Researcher: What surface does this minibinder cover on its target, a Panacea domain-containing protein from Actinomycetaceae?

Target sequence: MKLQKLAFYSQAQHLAQYGSSLFPEDFEAWRGGPVAPELYVLHRGMFLIRPGELPSGDSSTLTDAERYLIDSVCSALGGMTGAELSERTHLESPWLDAREGLAPSDPSNTVITQEAMHSYYLEHPVVA

Starting binder: GPDEPLGPGFTREDFLRYLALHVGGRLPEEIYREAARAAAEDYRRRPIASPEAAFDLDEEAEALAERLEAAQ

The two are predicted to dock like this:
């Protein structure tokens, strides 16, 4: 799902750039790429419901730095499809290492640690 | 722009608002976050009714929809 991949890369960039998480929820190494279940549960089945029903907060609560980082990730990756983003995550060690020993079709809820994300995306930033 | 489509059924501003629920642990309260965690845990325990759902149905359905859009 493109939504979850963009959330993952926003977190990845924040970890790389600031050494801390953008949000506290963990990502898991699902077979289609990283998914944060605590975020996912808020829109489960939304793809099957009408546009504009995405759960919504107040974007004015974001600091300028948070907004800029999220906007930068969206600008860099927003042109890619969910499938392309999924394939990208499948080539990167945070997801790959959490999938060690699993077949491509195997379900998994193994956590992709923030430490693994920080280490990889520090060396391979999502946004230059 | 903020109204620019970012993905199926959502704009960039929709994404910003969605993330604003979670950024910095600023969810309204521990109770909301615990409820979301419990719902996510309940989701992971329950078998999904079909093989498509067992493939994280939202991921498969979104990927298919995007492939169909690209073919247009």
């Amino acid at each position: 799902m493109k939504l979850q991949k963009l959330a993952f890369y926003s977190q990845a960039q924040h970890l790389a750039q600031y050494g801390s998480s953008l949000f506290p929820e963990d990502f898991e190494a699902w077979r289609g790429g990283p998914v944060a279940p605590e975020l996912y549960v808020l829109h489960r089945g939304m793809f099957l419901i009408r546009p504009g029903e995405l759960p919504s907060g107040d974007s004015s609560t974001l600091t300028d730095a948070e907004r800029y980082l999220i906007d930068s990730v969206c600008s860099a990756l927003g042109g890619m499809t969910g499938a392309e983003l999924s394939e990208r995550t499948h080539l990167e060690s945070p997801w790959l290492d959490a999938r060690e020993g699993l077949a491509p079709s195997d379900p998994s809820n193994t956590v992709i640690t923030q430490e693994a994300m920080h280490s990889y995306y520090l060396e391979h930033p999502v946004v230059a | 722009g903020p109204d620019e489509p970012l993905g199926p059924g959502f704009t960039r501003e929709d994404f910003l608002r969605y993330l604003a629920l979670h950024v910095g642990g600023r969810l309204p309260e521990e109770i909301y976050r615990e409820a979301a965690r419990a719902a996510a845990e309940d989701y992971r325990r329950r078998p999904i009714a079909s093989p498509e759902a067992a493939f994280d149905l939202d991921e498969e359905a979104e990927a298919l929809a995007e492939r169909l859009e690209a073919a247009q």

Modeller: Its first helix lies across a hydrophobic patch that includes target L3, L6, F23, L39, L62 and I70, while its third reaches target M1, Y40 and F47. All structures and binding effects here are computed predictions, and none is measured.

Researcher: With the starting binder as the reference, what do the substitutions A40I and D56E do?

Modeller: Binder A40 grazes target V41, and D56 grazes target R31. Predicted binding is about the same, so the reference stays. I40 packs against target P37 and V41, and E56 forms a salt bridge with R31, but these added contacts bring no net gain.

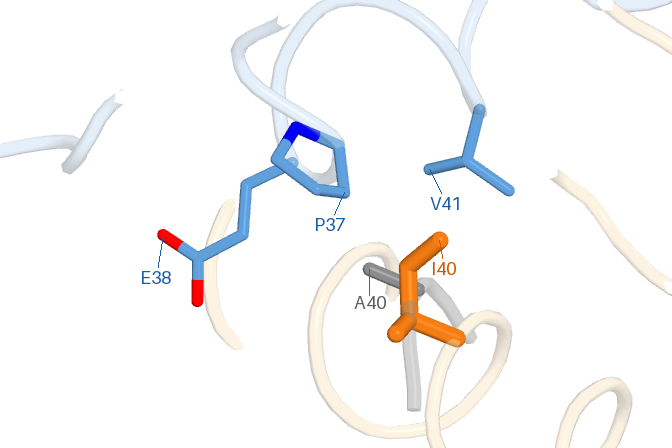
A40I beside target P37, E38 and V41, with old side chains gray, new ones orange and target residues blue in all close-ups. Dashes in these pictures mark polar contacts in a single prediction; the discussion ignores those that don't recur across predictions.

Researcher: What about F10D with R17M?

Modeller: Binder F10 rests on target L3 and L54; R17 lies against target S56 and makes a backbone hydrogen bond with G57. The variant is predicted to bind more weakly and is dropped. Its placement is uncertain. A charge among leucines may be costly, but neither substitution is isolated.

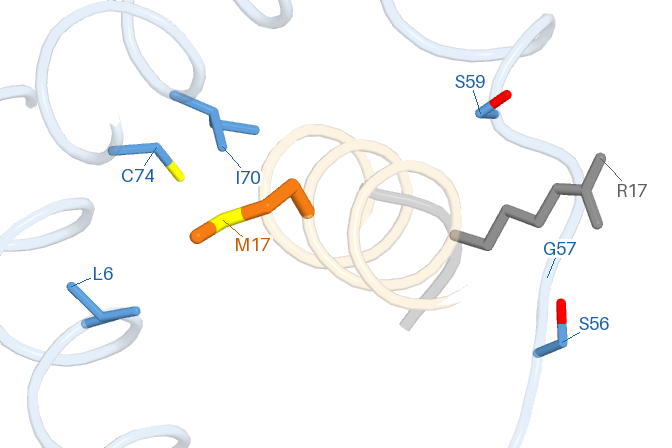
R17M laid onto the earlier pose, near target S56, G57 and S59.

Researcher: And V23Y, A54Y and D56I together?

Modeller: Binder V23 nestles against target L22, L62 and E66, A54 has no steady partner, and D56 brushes target R31. This is a poorer predicted binder, so the reference holds. No reliable pose emerges; tyrosine might crowd the valine's site, though any of the three could be responsible.

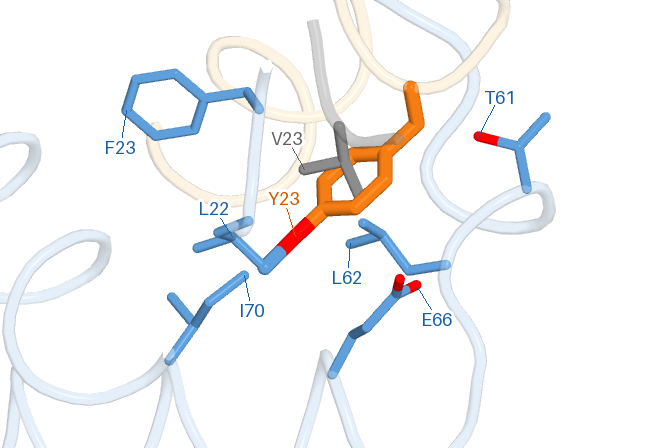
V23Y among target L22, F23, L62 and E66.

Researcher: How do Y32F and R37E fare?

Modeller: Binder Y32 skims target L42, and R37 forms a salt bridge with target E38. Predicted binding hardly moves, and neither is kept. F32 packs against target E38 and V41, while E37 has no partner. The bridge may be dispensable, or new packing may offset its loss.

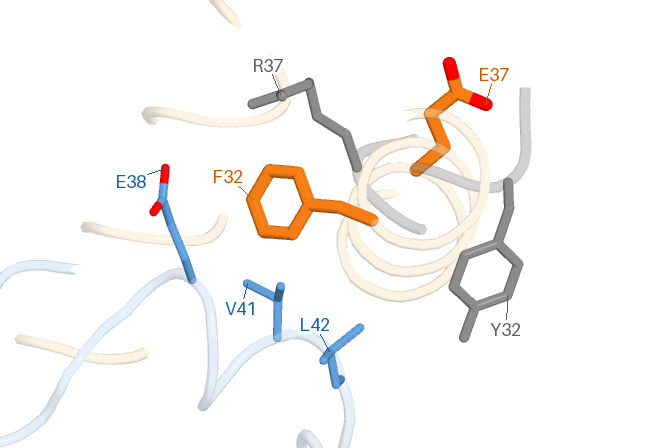
Y32F and R37E near target E38, V41 and L42, with the old binder laid onto the new pose.

Researcher: What does R33L do alone?

Modeller: Binder R33 only grazes target P24 and E38. The substitution leaves predicted binding essentially unchanged and is not adopted. L33 makes no lasting contact, suggesting a peripheral position.

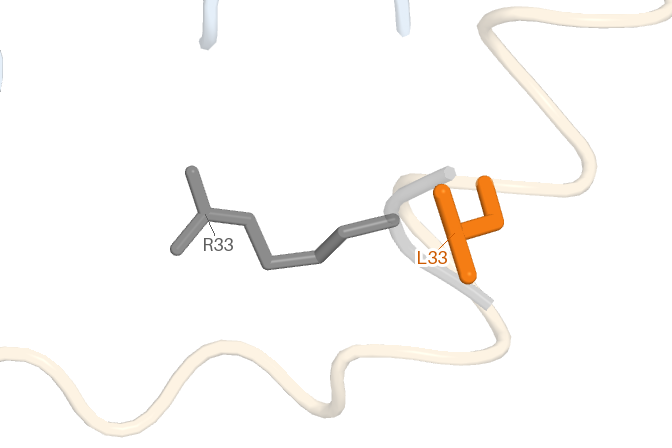
R33L, with the old binder laid onto the new pose and no target residue close enough to draw.

Researcher: Suppose a round combines F10M, R17D and R37A?

Modeller: Binder F10 touches target L3 and L54, R17 meets target S56 and G57, and R37 pairs with target E38. The variant is predicted to bind about as tightly, so the reference remains. A37 loses the bridge, but M10 keeps both leucine contacts. D17 retains the backbone bond to target G57 and adds hydrogen bonds to S59, so arginine seems inessential here.

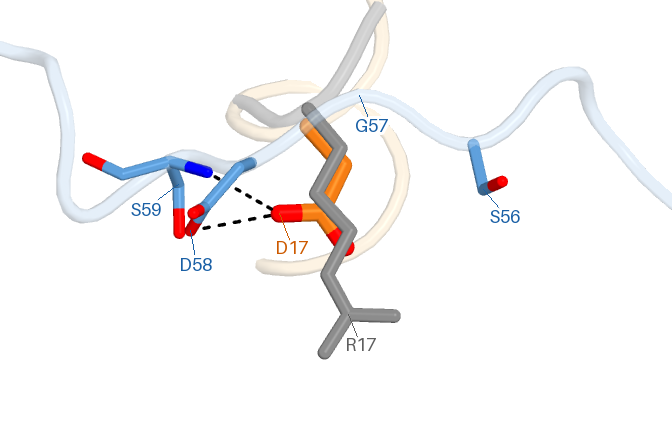
R17D beside target S56, G57, D58 and S59.

Researcher: What happens with R17I, D56N and E66R?

Modeller: Binder R17 sits by target S56 and G57, D56 is near target R31, and binder E66 packs against target T81. Together they are predicted to impair binding and are discarded. The pose is too uncertain to explain why, although both hydrophobic replacements for R17 have appeared in weaker variants.

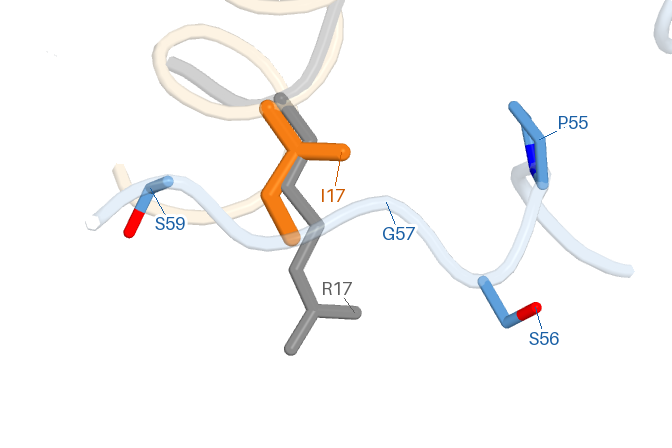
R17I near target P55, S56, G57 and S59.

Researcher: How about A20S with I31L?

Modeller: Binder A20 leans on target L62, while I31 has no consistent contact. The pair is predicted to improve binding and becomes the reference. S20 keeps L62 and hydrogen-bonds to the backbone of target D58; L31 reaches target L42 and M46. The second helix also gains packing on target V41, G45 and I49. A small hydroxyl and a differently branched hydrophobe could each contribute.

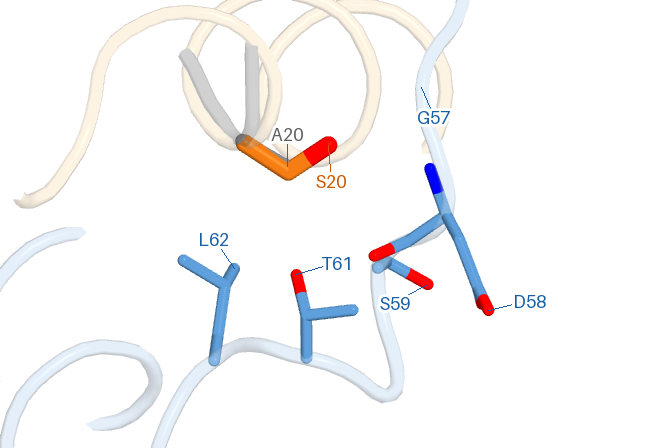
A20S beside target G57, D58, S59 and L62.

Researcher: What comes of D14T?

Modeller: Binder D14 lightly touches target L54. Predicted binding stays level, and the substitution is left out. T14 touches L54 just as lightly, so the charge probably matters little.

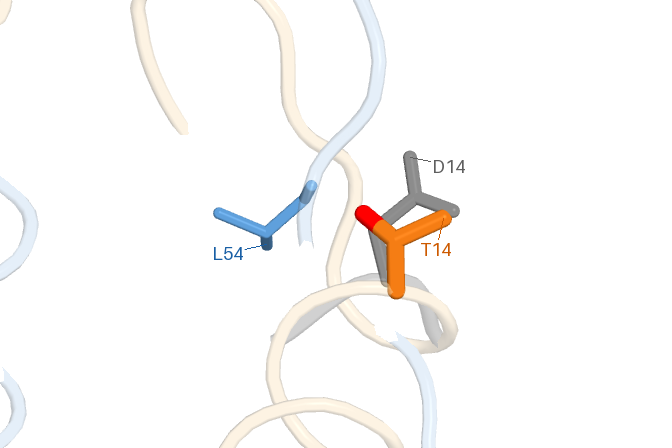
D14T next to target L54.

Researcher: And F10L with D58E?

Modeller: Binder F10 packs against target L3 and L54. In this reference, binder D58 forms a salt bridge with target R31 and a hydrogen bond to the G32 backbone. The variant is predicted to bind more weakly and is set aside. Without a dependable pose, I cannot separate leucine's smaller surface from glutamate's extra length as causes.

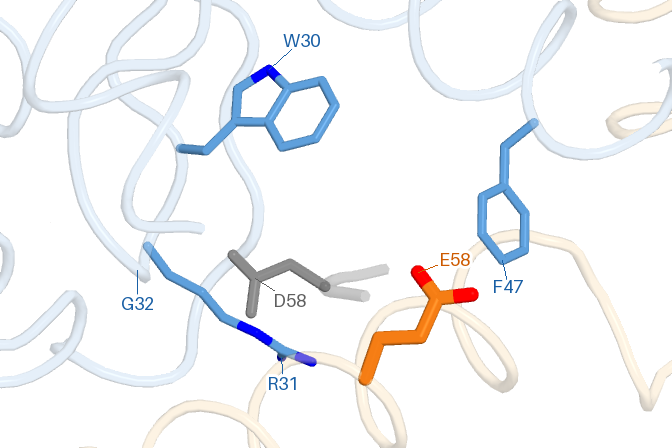
D58E laid onto the earlier pose, near target W30, R31, G32 and F47.

Researcher: What does A65L do?

Modeller: Binder A65 has no steady contact with the target. The variant is a far better predicted binder and takes over as the reference. L65 packs against target R44, while binder F55 loses target H43 and R44, and Y18 loses H43. Leucine plausibly reaches surface that alanine cannot, though that contact alone hardly explains so large a gain.

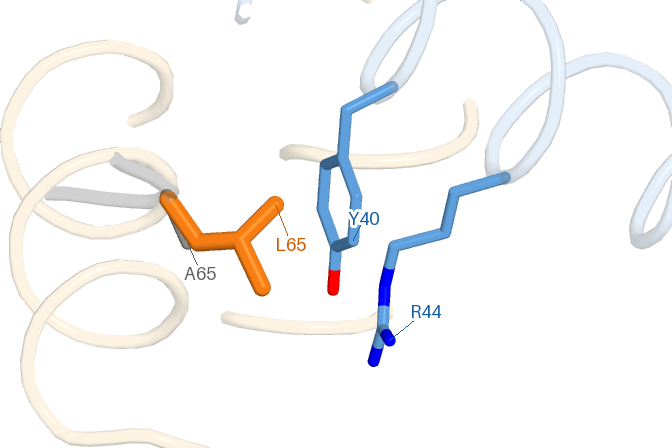
A65L beside target Y40 and R44.

Researcher: What about P8L with A38E?

Modeller: Binder P8 has no regular partner, and A38 sits against target G45 and I49. These substitutions are predicted to impair binding severely, so the reference stands. Neither new residue holds a contact, and the second helix also loses packing on target G45, M46 and I49. A larger, charged residue at 38 may prevent close approach.

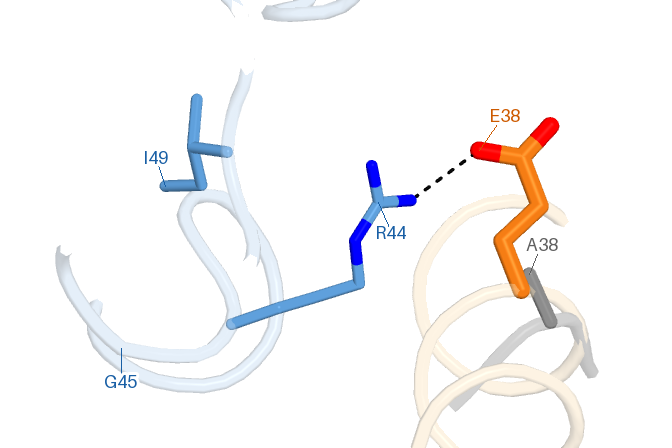
A38E near target R44, G45 and I49.

Researcher: How do V23A, D42E and L68Y turn out?

Modeller: Binder V23 contacts target L22, L62 and E66; D42 forms a salt bridge with target R44 and touches L48; L68 rests on target V41. The result is a much poorer predicted binder and is not kept. No trustworthy pose is found. Alanine may underfill the valine's site, but all three substitutions alter existing contacts.

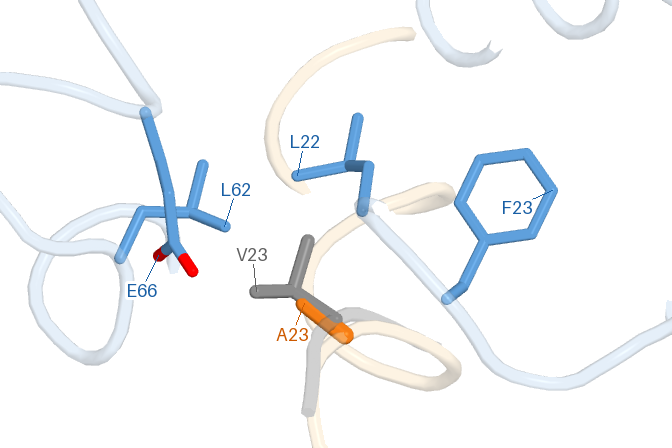
V23A among target L22, F23, L62 and E66.

Researcher: And L6K by itself?

Modeller: Binder L6 packs against target L6 and C74, and its backbone hydrogen-bonds to target K2. Lysine is predicted to impair binding, so leucine stays. K6 merely brushes target K2, G78 and G79. Its charge likely suits that hydrophobic spot poorly, especially beside another lysine.

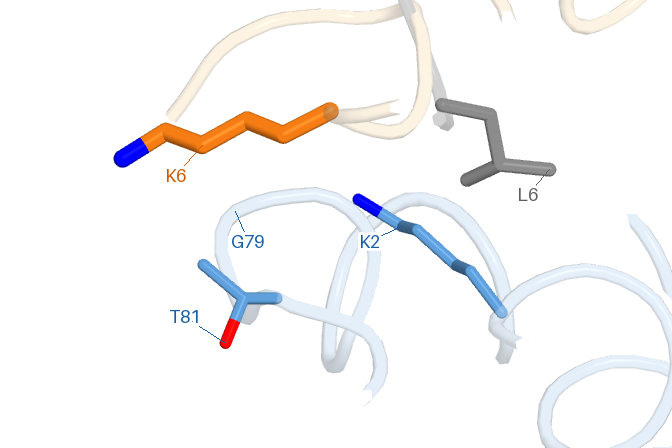
L6K near target K2, G79 and T81, with the old binder laid onto the new pose.

Researcher: What if P8L comes with P47R and A53E?

Modeller: None of binder P8, P47 and A53 has a steady target contact. This variant is predicted to bind more tightly and becomes the reference. The pose shifts: L8 packs against target L48 and makes a backbone hydrogen bond with I49, and binder F10 trades target L54 for I49. R47 has no partner, and E53 grazes target R31. Replacing proline frees a backbone NH, which may help, but P8L made no such bond alongside A38E, and credit remains shared.

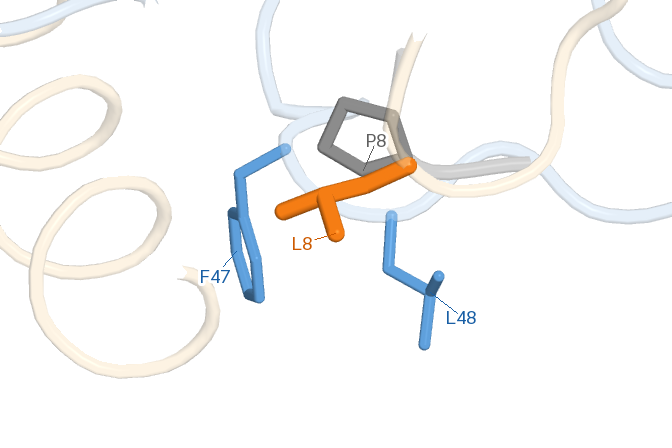
P8L beside target F47 and L48.

Researcher: What do L8A and A36N do from there?

Modeller: Binder L8 holds those contacts with target L48 and I49, while A36 skims target V41. Predicted binding is comparable, and the reference is retained. A8 preserves both contacts, and N36 still only skims V41. At position 8, the backbone seems to matter more than side-chain size.

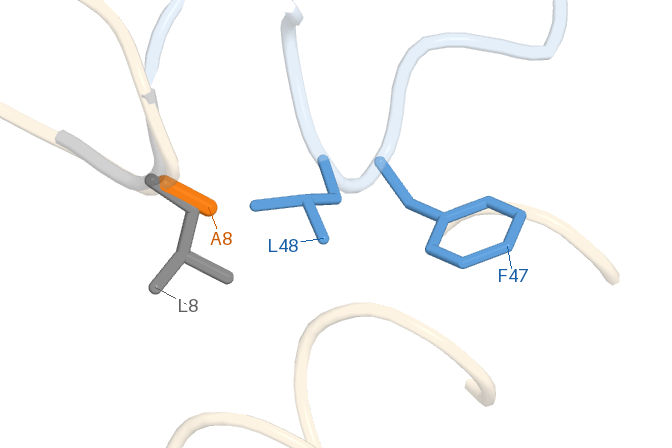
L8A beside target F47 and L48.

Researcher: And A38W with F55R?

Modeller: The backbone of binder A38 hydrogen-bonds to target R44. Binder F55 packs against target M1, Q4, W30, V35 and Y40, with a backbone bond to Y40. The variant is predicted to bind far more weakly and is dropped. W38 has no stable contact, R55 keeps only W30, and binder L8 loses its bond to target I49. Bulk at 38, charge in a largely hydrophobic pocket, or both could be responsible.

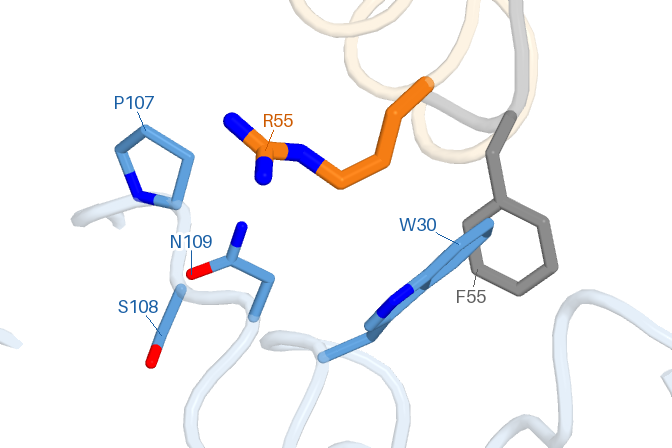
F55R near target W30, P107, S108 and N109, with the old binder laid onto the new pose.

Researcher: What about R26L?

Modeller: Binder R26 hydrogen-bonds to the side chain and backbone of target T61. Predicted binding is little changed, so arginine stays. L26 makes no lasting contact, suggesting those bonds add little, perhaps because water competes for them.

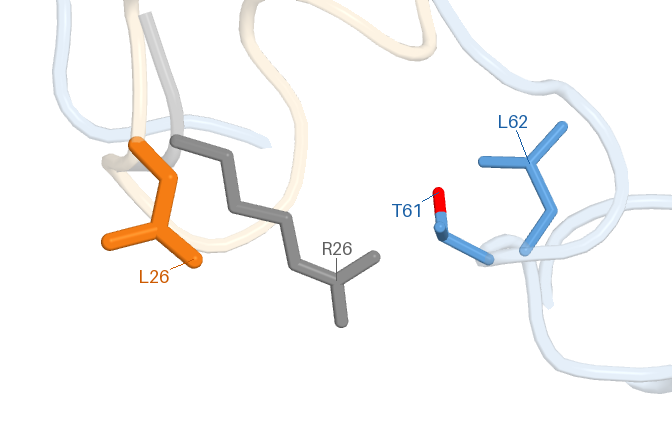
R26L near target T61 and L62.

Researcher: Which design comes out best overall?

Modeller: The reference carrying P8L, A20S, I31L, P47R, A53E and A65L. It is a far better predicted binder than the start, with a confidently modelled interface in which binder L65 now lies against target F47 and L48.

Final binder: GPDEPLGLGFTREDFLRYLSLHVGGRLPEELYREAARAAAEDYRRRRIASPEEAFDLDEEAEALLERLEAAQ

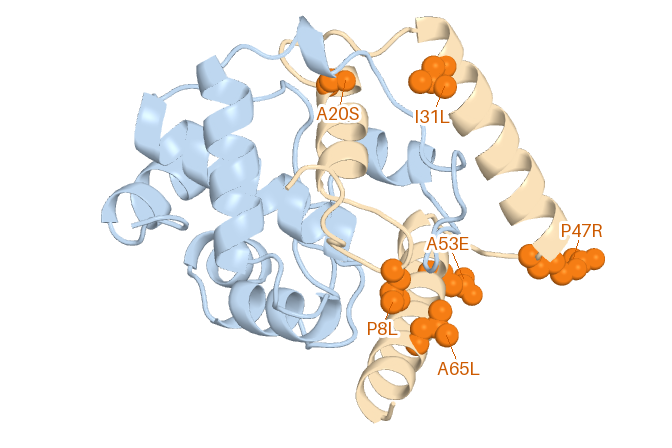
The final complex, with the target pale blue, the binder pale orange and side chains that differ from the start as orange spheres.

Researcher: So what does this target want from a binder?

Modeller: The predictions favor hydrophobic coverage bordered by backbone hydrogen bonds. Binder F15, L16, Y18 and L19 cover the main patch, and H22 bonds to target E25, though these are never varied. Single substitutions support leucine at binder positions 6 and 65. Combined substitutions suggest valine at 23, phenylalanine at 55, phenylalanine or methionine at 10, alanine at 38, serine at 20 with leucine at 31, and leucine or alanine at 8, whose backbone can pair with target I49.

Binder positions 14, 26, 33 and 37 appear tolerant, and an added salt bridge guarantees nothing. The predictions argue against lysine at 6 and, less certainly, against charge at 10 or 55, hydrophobic residues at 17, resizing 23 or enlarging 38.